The starting design was a helical minibinder of 89 residues that laid its second and third helices against a surface made mostly of loops. Its target was an ArsR family transcriptional regulator from Comamonadaceae. Nothing here was measured; every structure and outcome is a computed prediction.

Target sequence: MTEEEIRAHDLIAYDLHDAGWADVSFRAASERLGFAVSYLHDSLGDLARMGLTLQKGAEHAEAVFMDEPGEVILLVSGAWDVLQYELRQYRDWASWGMVGVHDHEVVARGEISRTELVRNIHAILQRIHDEVGPKRYREMWVEHDFPLQDYERLSIALYKRAMT

Starting design: DEELVEEIEEEVEEVIEEIDELRNEFFNGKLSPEEQDDIIREILKIHRDEAKELAKRASTEEEKEIVRKLFSHFRELEDELLEFQAENQ

This is the structural model for those sequences.
């Protein structure tokens, strides 16, 4: 299976653009659901933290992706390797109190292996790190640094696992 | 109450005025590319700081609708800046 075929099967694809924008997409049933992502929130930092905490065995994790307006929240839960995920879409910023936490639509849900999701997140971080770099990332994302420390910690954890 | 609504309206108007001054400087100021980038970053920082602060402060739907007007203004400005940059490479 080629690298491009693997990325097409990934739960999450994240494509950084200029001037504080990105596109995120998620695997849903028979298609991918795409959303615009704004610099207003540290969405890549959320992803890095999700990857790192899931690698360490966390039973819950979430990542917020803000549009202007609106947000999408990816929620992940599970005690073992098989995780359940849910994608909630809000028409405004729930994380900032602009709509109620229950005023959402669940636009996707399913299962994914913990190992597969962590690999997916690490690949996103690695691609941005290698192709953009932390300095250029800060310029593009305005108020948030590339999550270098969490990326490096995750890389080390994955390297150690591969050696066992 | 009505006093908080008026307060939020005044703050939104002040932010819009500040942003419109920066927009005017961006388009009419005969700026270097670096100076243009600096203004864009300033506008985006003001947007994030003010949008988040006002969003967390607005509690009623009336207050939230006022804050949504500010968000719409910023979105239109962001689109305008991106179009300008794309045209001028």
């Amino acid at each position: 299976m080629t690298e491009e075929e693997i990325r097409a099967h990934d739960l999450i694809a994240y494509d950084l653009h200029d001037a504080g924008w990105a596109d995120v997409s998620f695997r849903a049933a028979s298609e991918r659901l795409g959303f615009a992502v704004s610099y207003l929130h540290d969405s890549l930092g959320d992803l890095a933290r999700m990857g790192l905490t899931l690698q360490k065995g966390a039973e819950h994790a979430e990542a917020v992706f803000m549009d202007e307006p609106g947000e999408v929240i990816l929620l992940v839960s599970g005690a073992w390797d098989v995780l359940q995920y849910e994608l909630r879409q809000y028409r405004d910023w729930a994380s900032w109190g602009m709509v109620g936490v229950h005023d959402h639509e669940v636009v996707a849900r399913g299962e994914i292996s913990r190992t597969e999701l962590v690999r997916n997140i690490h690949a996103i971080l690695q691609r941005i790190h290698d192709e953009v770099g932390p300095k250029r990332y800060r310029e593009m994302w305005v108020e948030h640094d590339f999550p270098l420390q969490d990326y490096e910690r995750l890389s080390i954890a994955l390297y150690k696992r591969a050696m066992t | 109450d009505e006093e908080l609504v008026e307060e939020i309206e005044e703050e939104v108007e002040e932010v819009i005025e500040e942003i419109d001054e920066l927009r005017n400087e961006f388009f009419n100021g005969k700026l270097s590319p670096e100076e243009q980038d600096d203004i864009i970053r300033e506008i985006l920082k003001i947007h994030r700081d003010e949008a988040k602060e006002l969003a967390k402060r607005a509690s009623t739907e009336e207050e939230k609708e006022i804050v949504r007007k500010l968000f719409s203004h910023f979105r239109e400005l962001e689109d305008e800046l991106l179009e300008f940059q794309a045209e001028n490479q």

On binder helix 2, L44, H47 and R48 gathered around the target's Y39 and L40, with L44 also touching target V142 and K45 lying against target E143. Further along, K52, A55 and K56 met the target's W96. On binder helix 3, K64 and R68 hydrogen-bonded to the target backbone at G97 and M98, and R68 formed a salt bridge with target D92. Binder F71 rested on the target's W93 and M98, while binder R75 and E78 faced target E68.

Round 1 made the binder edits A55->F + L82->Y, and the variant scored far below the starting design. A55 had nestled against the target's W96 and M98, whereas L82 had no consistent contact. The variant could not be placed reliably on the target, so its contacts were unknown. A phenyl ring may have been too large for the alanine's space, but neither edit was tested alone.

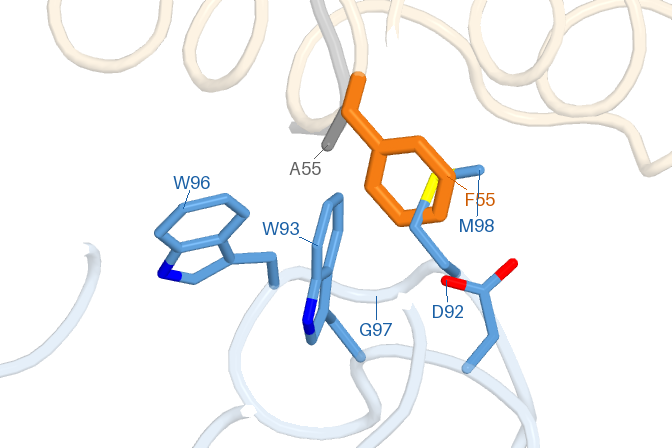
A55->F laid onto the earlier design's pose, with the old side chain gray, the new one orange, and target residues including W93, W96 and M98 blue. Only one of the repeated predictions is pictured each time, with dashes for its possible hydrogen bonds; the text goes by what most predictions agree on, which may be fewer bonds.

In round 2, R48->L came out ahead in the prediction and became the running best. The arginine had lain against the target's Y39, L40 and H144. Leucine kept Y39 and L40 and exchanged H144 for W96 and E143, while binder K45 lost its nonpolar contact with target E143. A compact hydrocarbon side chain probably suited these aromatic and aliphatic neighbours better than a charged group, which is costly to remove from water.

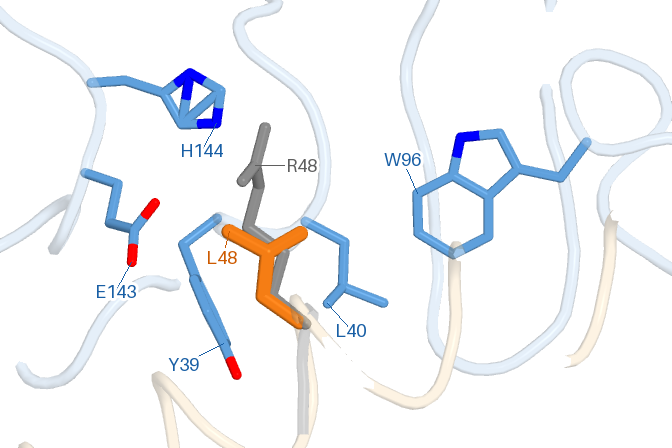
R48->L with the target's Y39, L40, W96, E143 and H144.

Round 3, K45->S + K64->A, fell far behind the running best. The binder's K45 had formed a salt bridge with target E143, and serine offered a hydrogen bond instead. On helix 3, A64 still touched target M98 but could not replace the lysine's hydrogen bond to the backbone of target G97. Binder H47 also left target L40. Losing either lysine, or both, could have caused the drop.

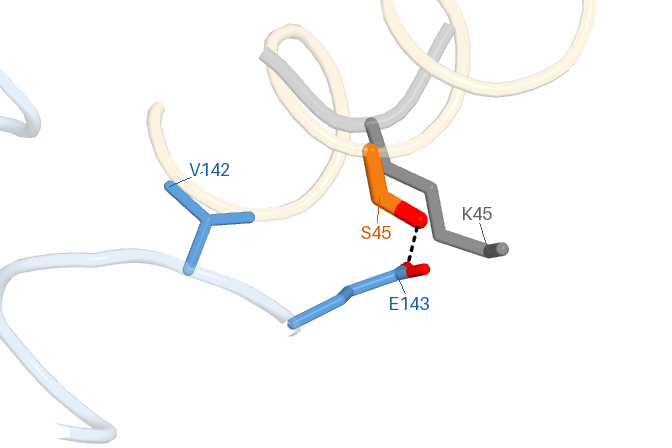
K45->S beside the target's V142 and E143.

With A51->L + R68->F in round 4, the design scored far below the running best. A51 had only grazed target W96, and leucine reached both W93 and W96. F68 stayed against the target's D92 and M98, but the arginine's salt bridge and backbone hydrogen bond were gone. Leaving an aspartate beside a nonpolar ring was a plausible cost, although the extra bulk at binder position 51 may also have hurt.

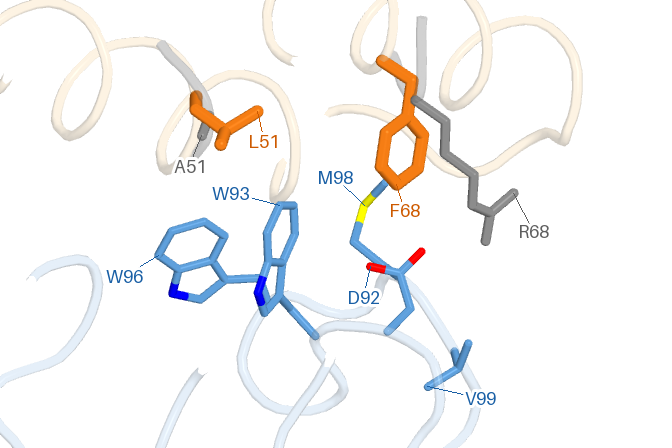
A51->L + R68->F among the target's D92, W93, W96 and M98.

Round 5 introduced L48->P + A55->T, which came out behind. Proline retained the leucine's contacts with target Y39, L40 and E143 but not W96, and threonine touched target W96 and M98 as alanine had. Proline lacks the amide hydrogen that a helix uses, and threonine is a poorer helix former than alanine, so both may have unsettled helix 2.

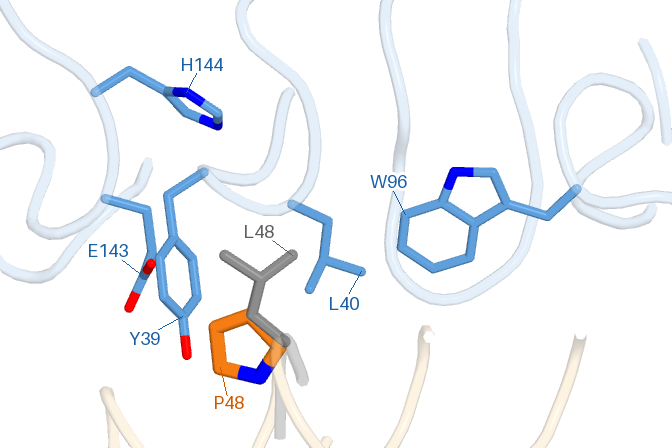
L48->P with the target's Y39, L40, W96 and E143.

The single edit of round 6, R75->S, scored below the running best. From helix 3, the arginine had made a salt bridge with target D67 and a hydrogen bond to the backbone of target E68. Serine hardly reached E68 at all. This acidic stretch of the target seemed to favor a long, positive side chain.

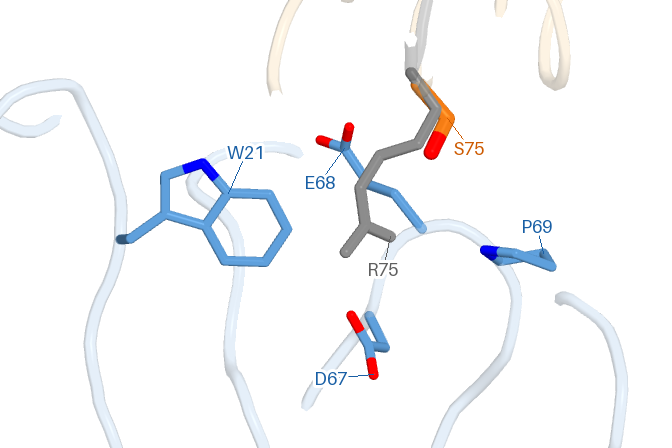
R75->S facing the target's W21, D67, E68 and P69.

In round 7, K45->R + E78->K came out behind in the prediction. Binder E78 had sat close to the similarly charged target E68, and lysine turned that pairing into a salt bridge. Meanwhile, R45 lost the salt bridge to target E143 and merely brushed V142 and E143. Repairing an apparent charge clash therefore did not make this pair a gain, though its separate effect remained unknown.

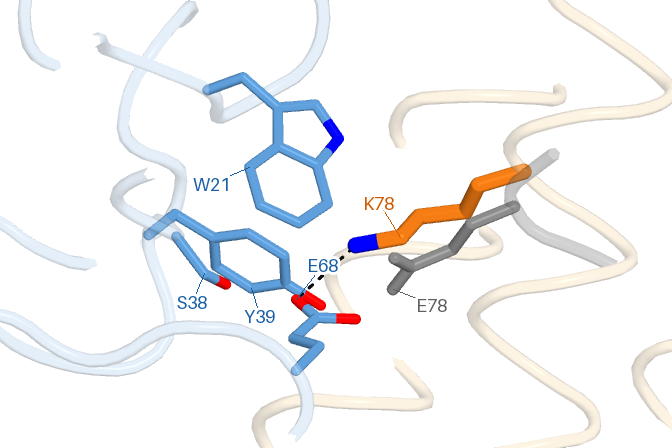
E78->K near the target's W21, Y39 and E68.

Round 8 brought A51->S + E78->G, and the result was below the running best. Serine gave up the alanine's faint touch on target W96. Glycine removed the negative charge near target E68 but made no lasting contact, and binder H47 slipped off target L40. Both new residues favor helices less than those they replaced, which may have contributed.

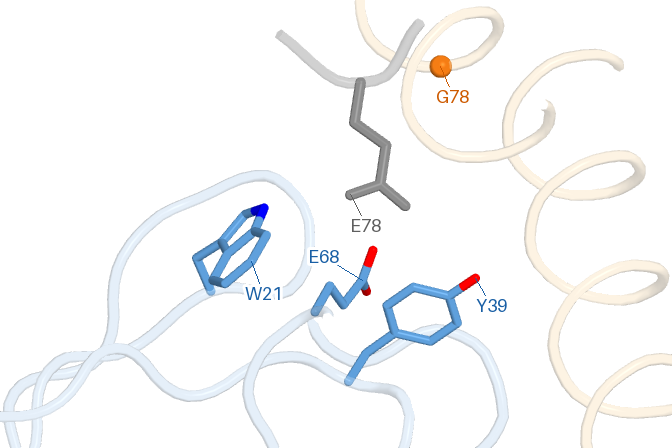
E78->G with the target's W21, Y39 and E68.

Round 9, L44->Y + K45->H, scored above the running best, and both edits were carried forward alongside L48. Tyrosine preserved the leucine's contacts with target Y39 and V142, including the hydrogen bond from its own backbone to Y39, and added one to the backbone of target A19. Histidine replaced the salt bridge to target E143 with a hydrogen bond and close packing. Reaching A19 was a plausible benefit, but the credit could not be divided between the edits.

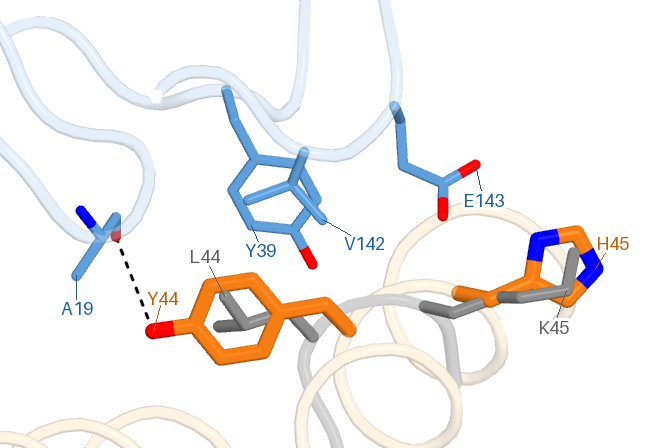
L44->Y + K45->H with the target's A19, Y39, V142 and E143.

The edits of round 10, K56->R + F71->L, left the design behind the new running best. K56 had lain against target W96, which arginine only skimmed. F71 had touched both target W93 and W96, while leucine reached just W93. Binder E78 gained a hydrogen bond to target Y39, but thinner coverage of W96 from both helices may have mattered more.

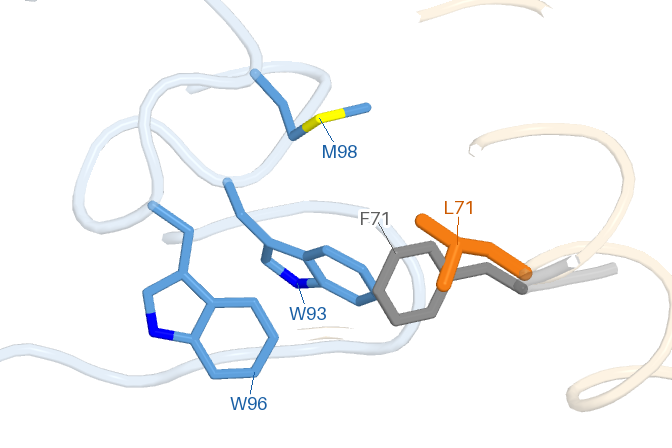
F71->L beside the target's W93, W96 and M98.

Round 11 tested K52->M alone, and it scored below the running best. Lysine and methionine both rested on target W96, so the contacts did not explain the result. A lysine's positive charge can interact favorably with a tryptophan ring, but that remained only a possibility here.

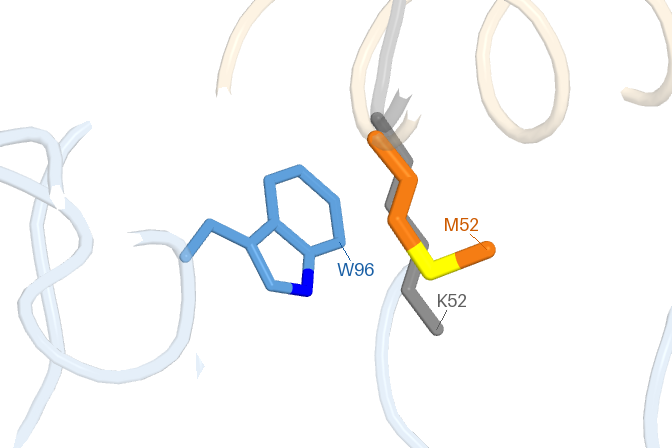
K52->M next to the target's W96.

In round 12, Y44->R + F71->G came out behind. Arginine kept the hydrogen bond to target A19 and the packing against Y39 and V142, though the backbone hydrogen bond to Y39 disappeared. Glycine lost the phenylalanine's hold on target W93 and W96, and binder L48 and K56 also parted from W96. Removing the ring and putting a flexible residue in helix 3 looked costly, but this round could not separate the edits.

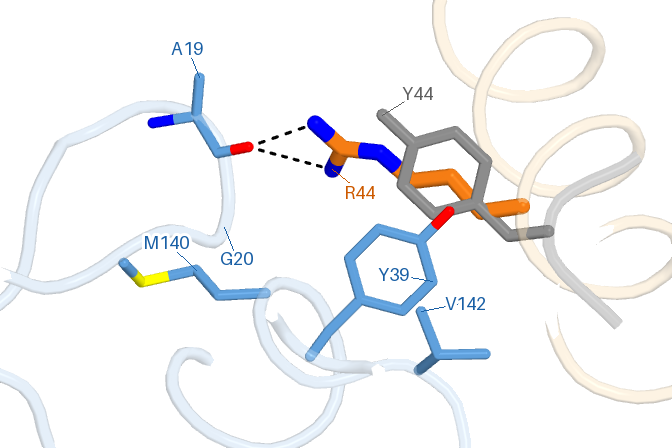
Y44->R among the target's A19, G20, Y39, M140 and V142.

D49->K, in round 13, scored about level with the running best and was not kept. Neither aspartate nor lysine made a persistent contact from this helix 2 position, which probably explained why reversing the charge mattered so little.

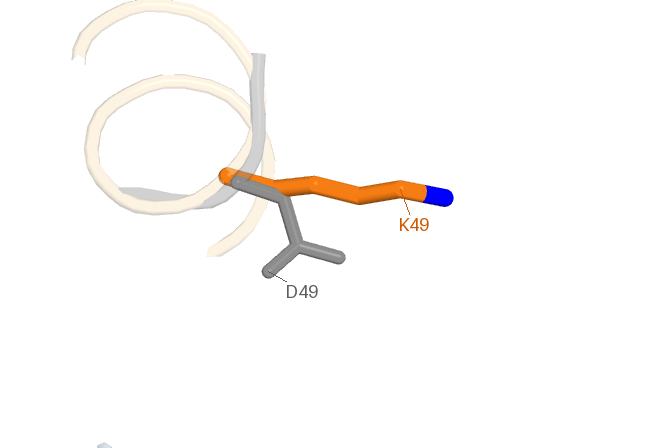
D49->K, with no target residue close enough to be drawn.

Round 14 tried E76->A, which left the prediction essentially unchanged, and the running best stood. This helix 3 position did not steadily engage the target before or after the edit. Its contrast with binder R75 was instructive, since consecutive side chains on a helix point in quite different directions.

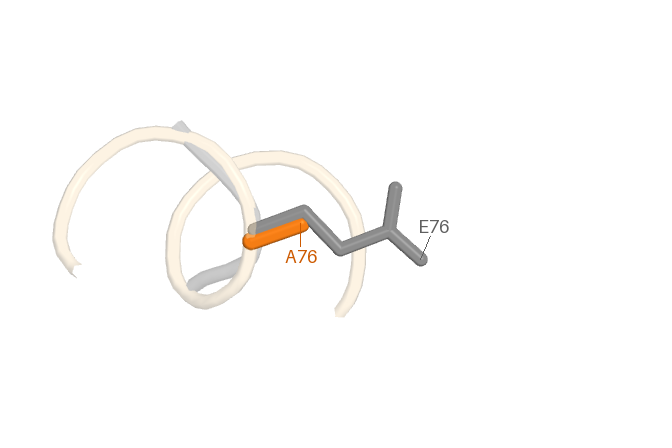
E76->A, with no target residue near enough to appear.

In round 15, Y44->R + H47->K came out ahead and became the running best. Like tyrosine, R44 hydrogen-bonded to the backbone of target A19 and lay against Y39 and V142, though without the backbone hydrogen bond to Y39. K47 kept the histidine's hydrogen bond to target Y39 and contact with L40, adding packing against Y39 and a salt bridge with target E68. Binder H45 and L48 both picked up target V142, while L48 left target W96.

The lysine's nonpolar stem and charged tip seemed well matched to this mixed surface, but it was never tested alone. R44 had now appeared in both a losing and a winning pair, which pointed toward F71->G as the likelier problem in round 12.

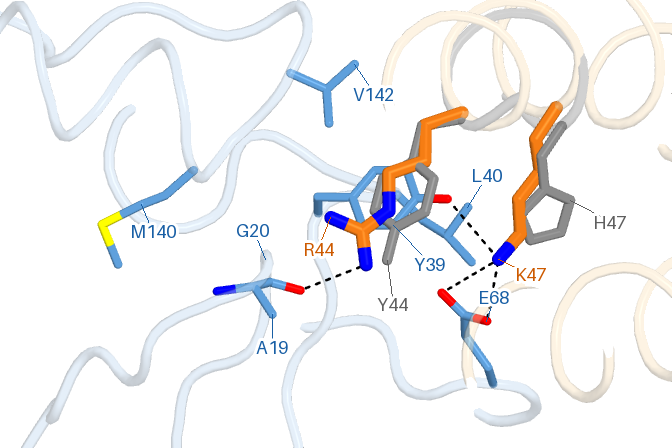
Y44->R + H47->K with the target's A19, Y39, L40, E68 and V142.

Round 16 combined H45->V + K56->F and finished about even with the running best, so neither edit was kept. Histidine had packed against target V142 and E143 and hydrogen-bonded to E143, whereas valine only grazed them. Phenylalanine met target W96 as lysine had. Binder R41 gained packing and a hydrogen bond to the backbone of target V142, perhaps compensating, although it also approached the positive target R138.

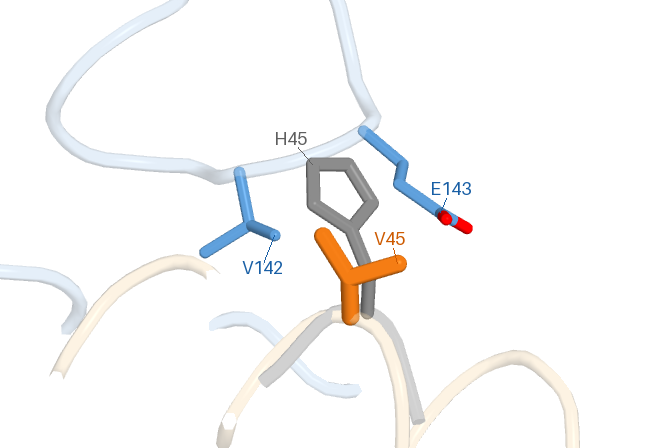
H45->V beside the target's V142 and E143.

Round 17 made H45->V by itself, again scoring on a par with the running best, which stayed in place. The histidine's contacts with target V142 and E143 faded as before, and binder R41 again hydrogen-bonded to the V142 backbone. Together, these rounds suggested that the histidine's bond to E143 was dispensable here and that K56->F was roughly neutral.

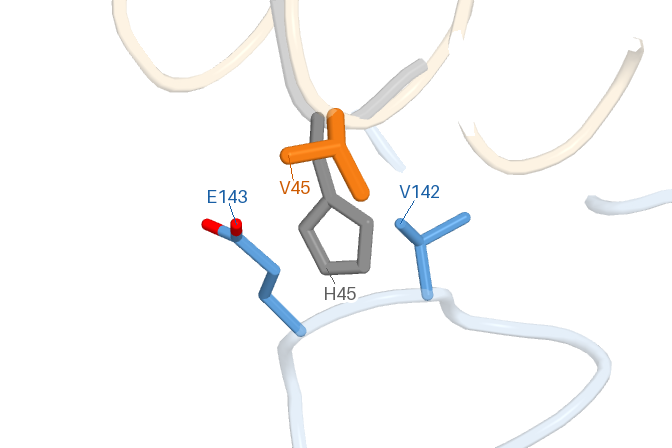
H45->V with target residues V142 and E143.

With A51->L + K56->F, round 18 came out behind in the prediction. A51 had no stable contact, while leucine pressed against target W93 and W96, and F56 maintained the lysine's contact with W96. Binder F71 lost target L40 and W96 and met E68 instead, binder R75 gained a salt bridge with that glutamate, and binder E78 stopped packing against target Y39. Since K56->F had been tolerated earlier, the leucine was the likelier cause, perhaps by crowding F71.

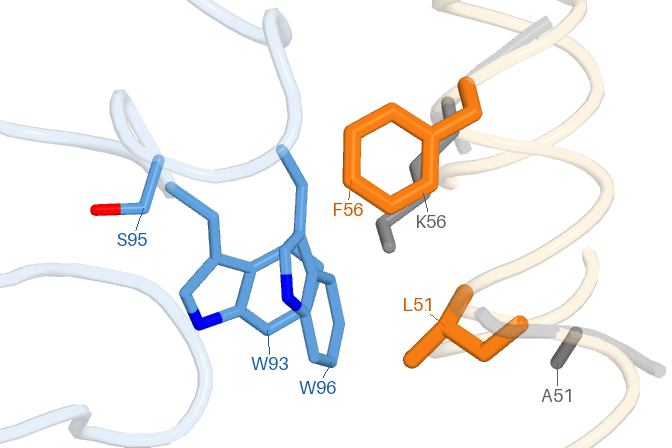
A51->L + K56->F near the target's W93, S95 and W96.

The best design overall was the one from round 15, which differed from the start by L44->R + K45->H + H47->K + R48->L. It scored far above the starting design, and its interface was predicted with confidence.

Final design: DEELVEEIEEEVEEVIEEIDELRNEFFNGKLSPEEQDDIIREIRHIKLDEAKELAKRASTEEEKEIVRKLFSHFRELEDELLEFQAENQ

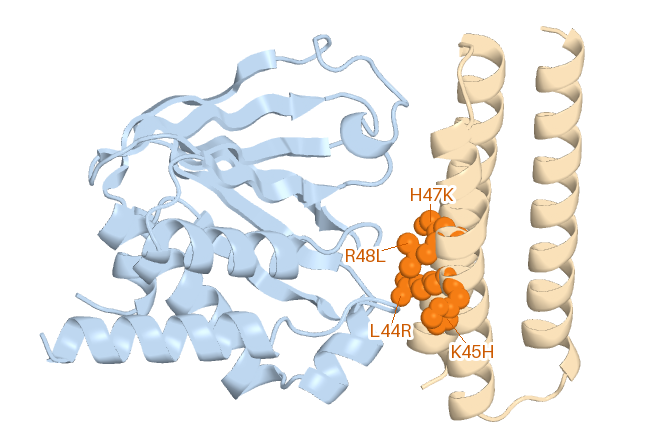
The whole final complex, with the target pale blue, the binder pale orange, and side chains that differ from the start as orange spheres.

Around the target's Y39, L40 and V142, the predictions favored leucine at binder position 48, together with a long hydrogen-bond donor at 44 that reached the target's A19 backbone and a lysine at 47 that reached target E68. Binder position 45 accepted histidine or valine. Around the target's W93, W96 and M98, they favored keeping the binder's aromatic F71, lysine at 52, small alanines at 51 and 55, and lysine or phenylalanine at 56. On helix 3, they favored long, positive side chains at 64, 68 and 75 to meet the target's loop backbones and acidic groups, although only 75 was tested alone.

Single edits at binder positions 49 and 76 made little difference, and neither pair that removed the negative charge at 78 helped. Largely on the evidence of paired edits, the predictions argued against adding bulk at 51 or 55, shrinking F71, removing the positive anchors of helix 3, or placing proline or glycine in the contacting helices.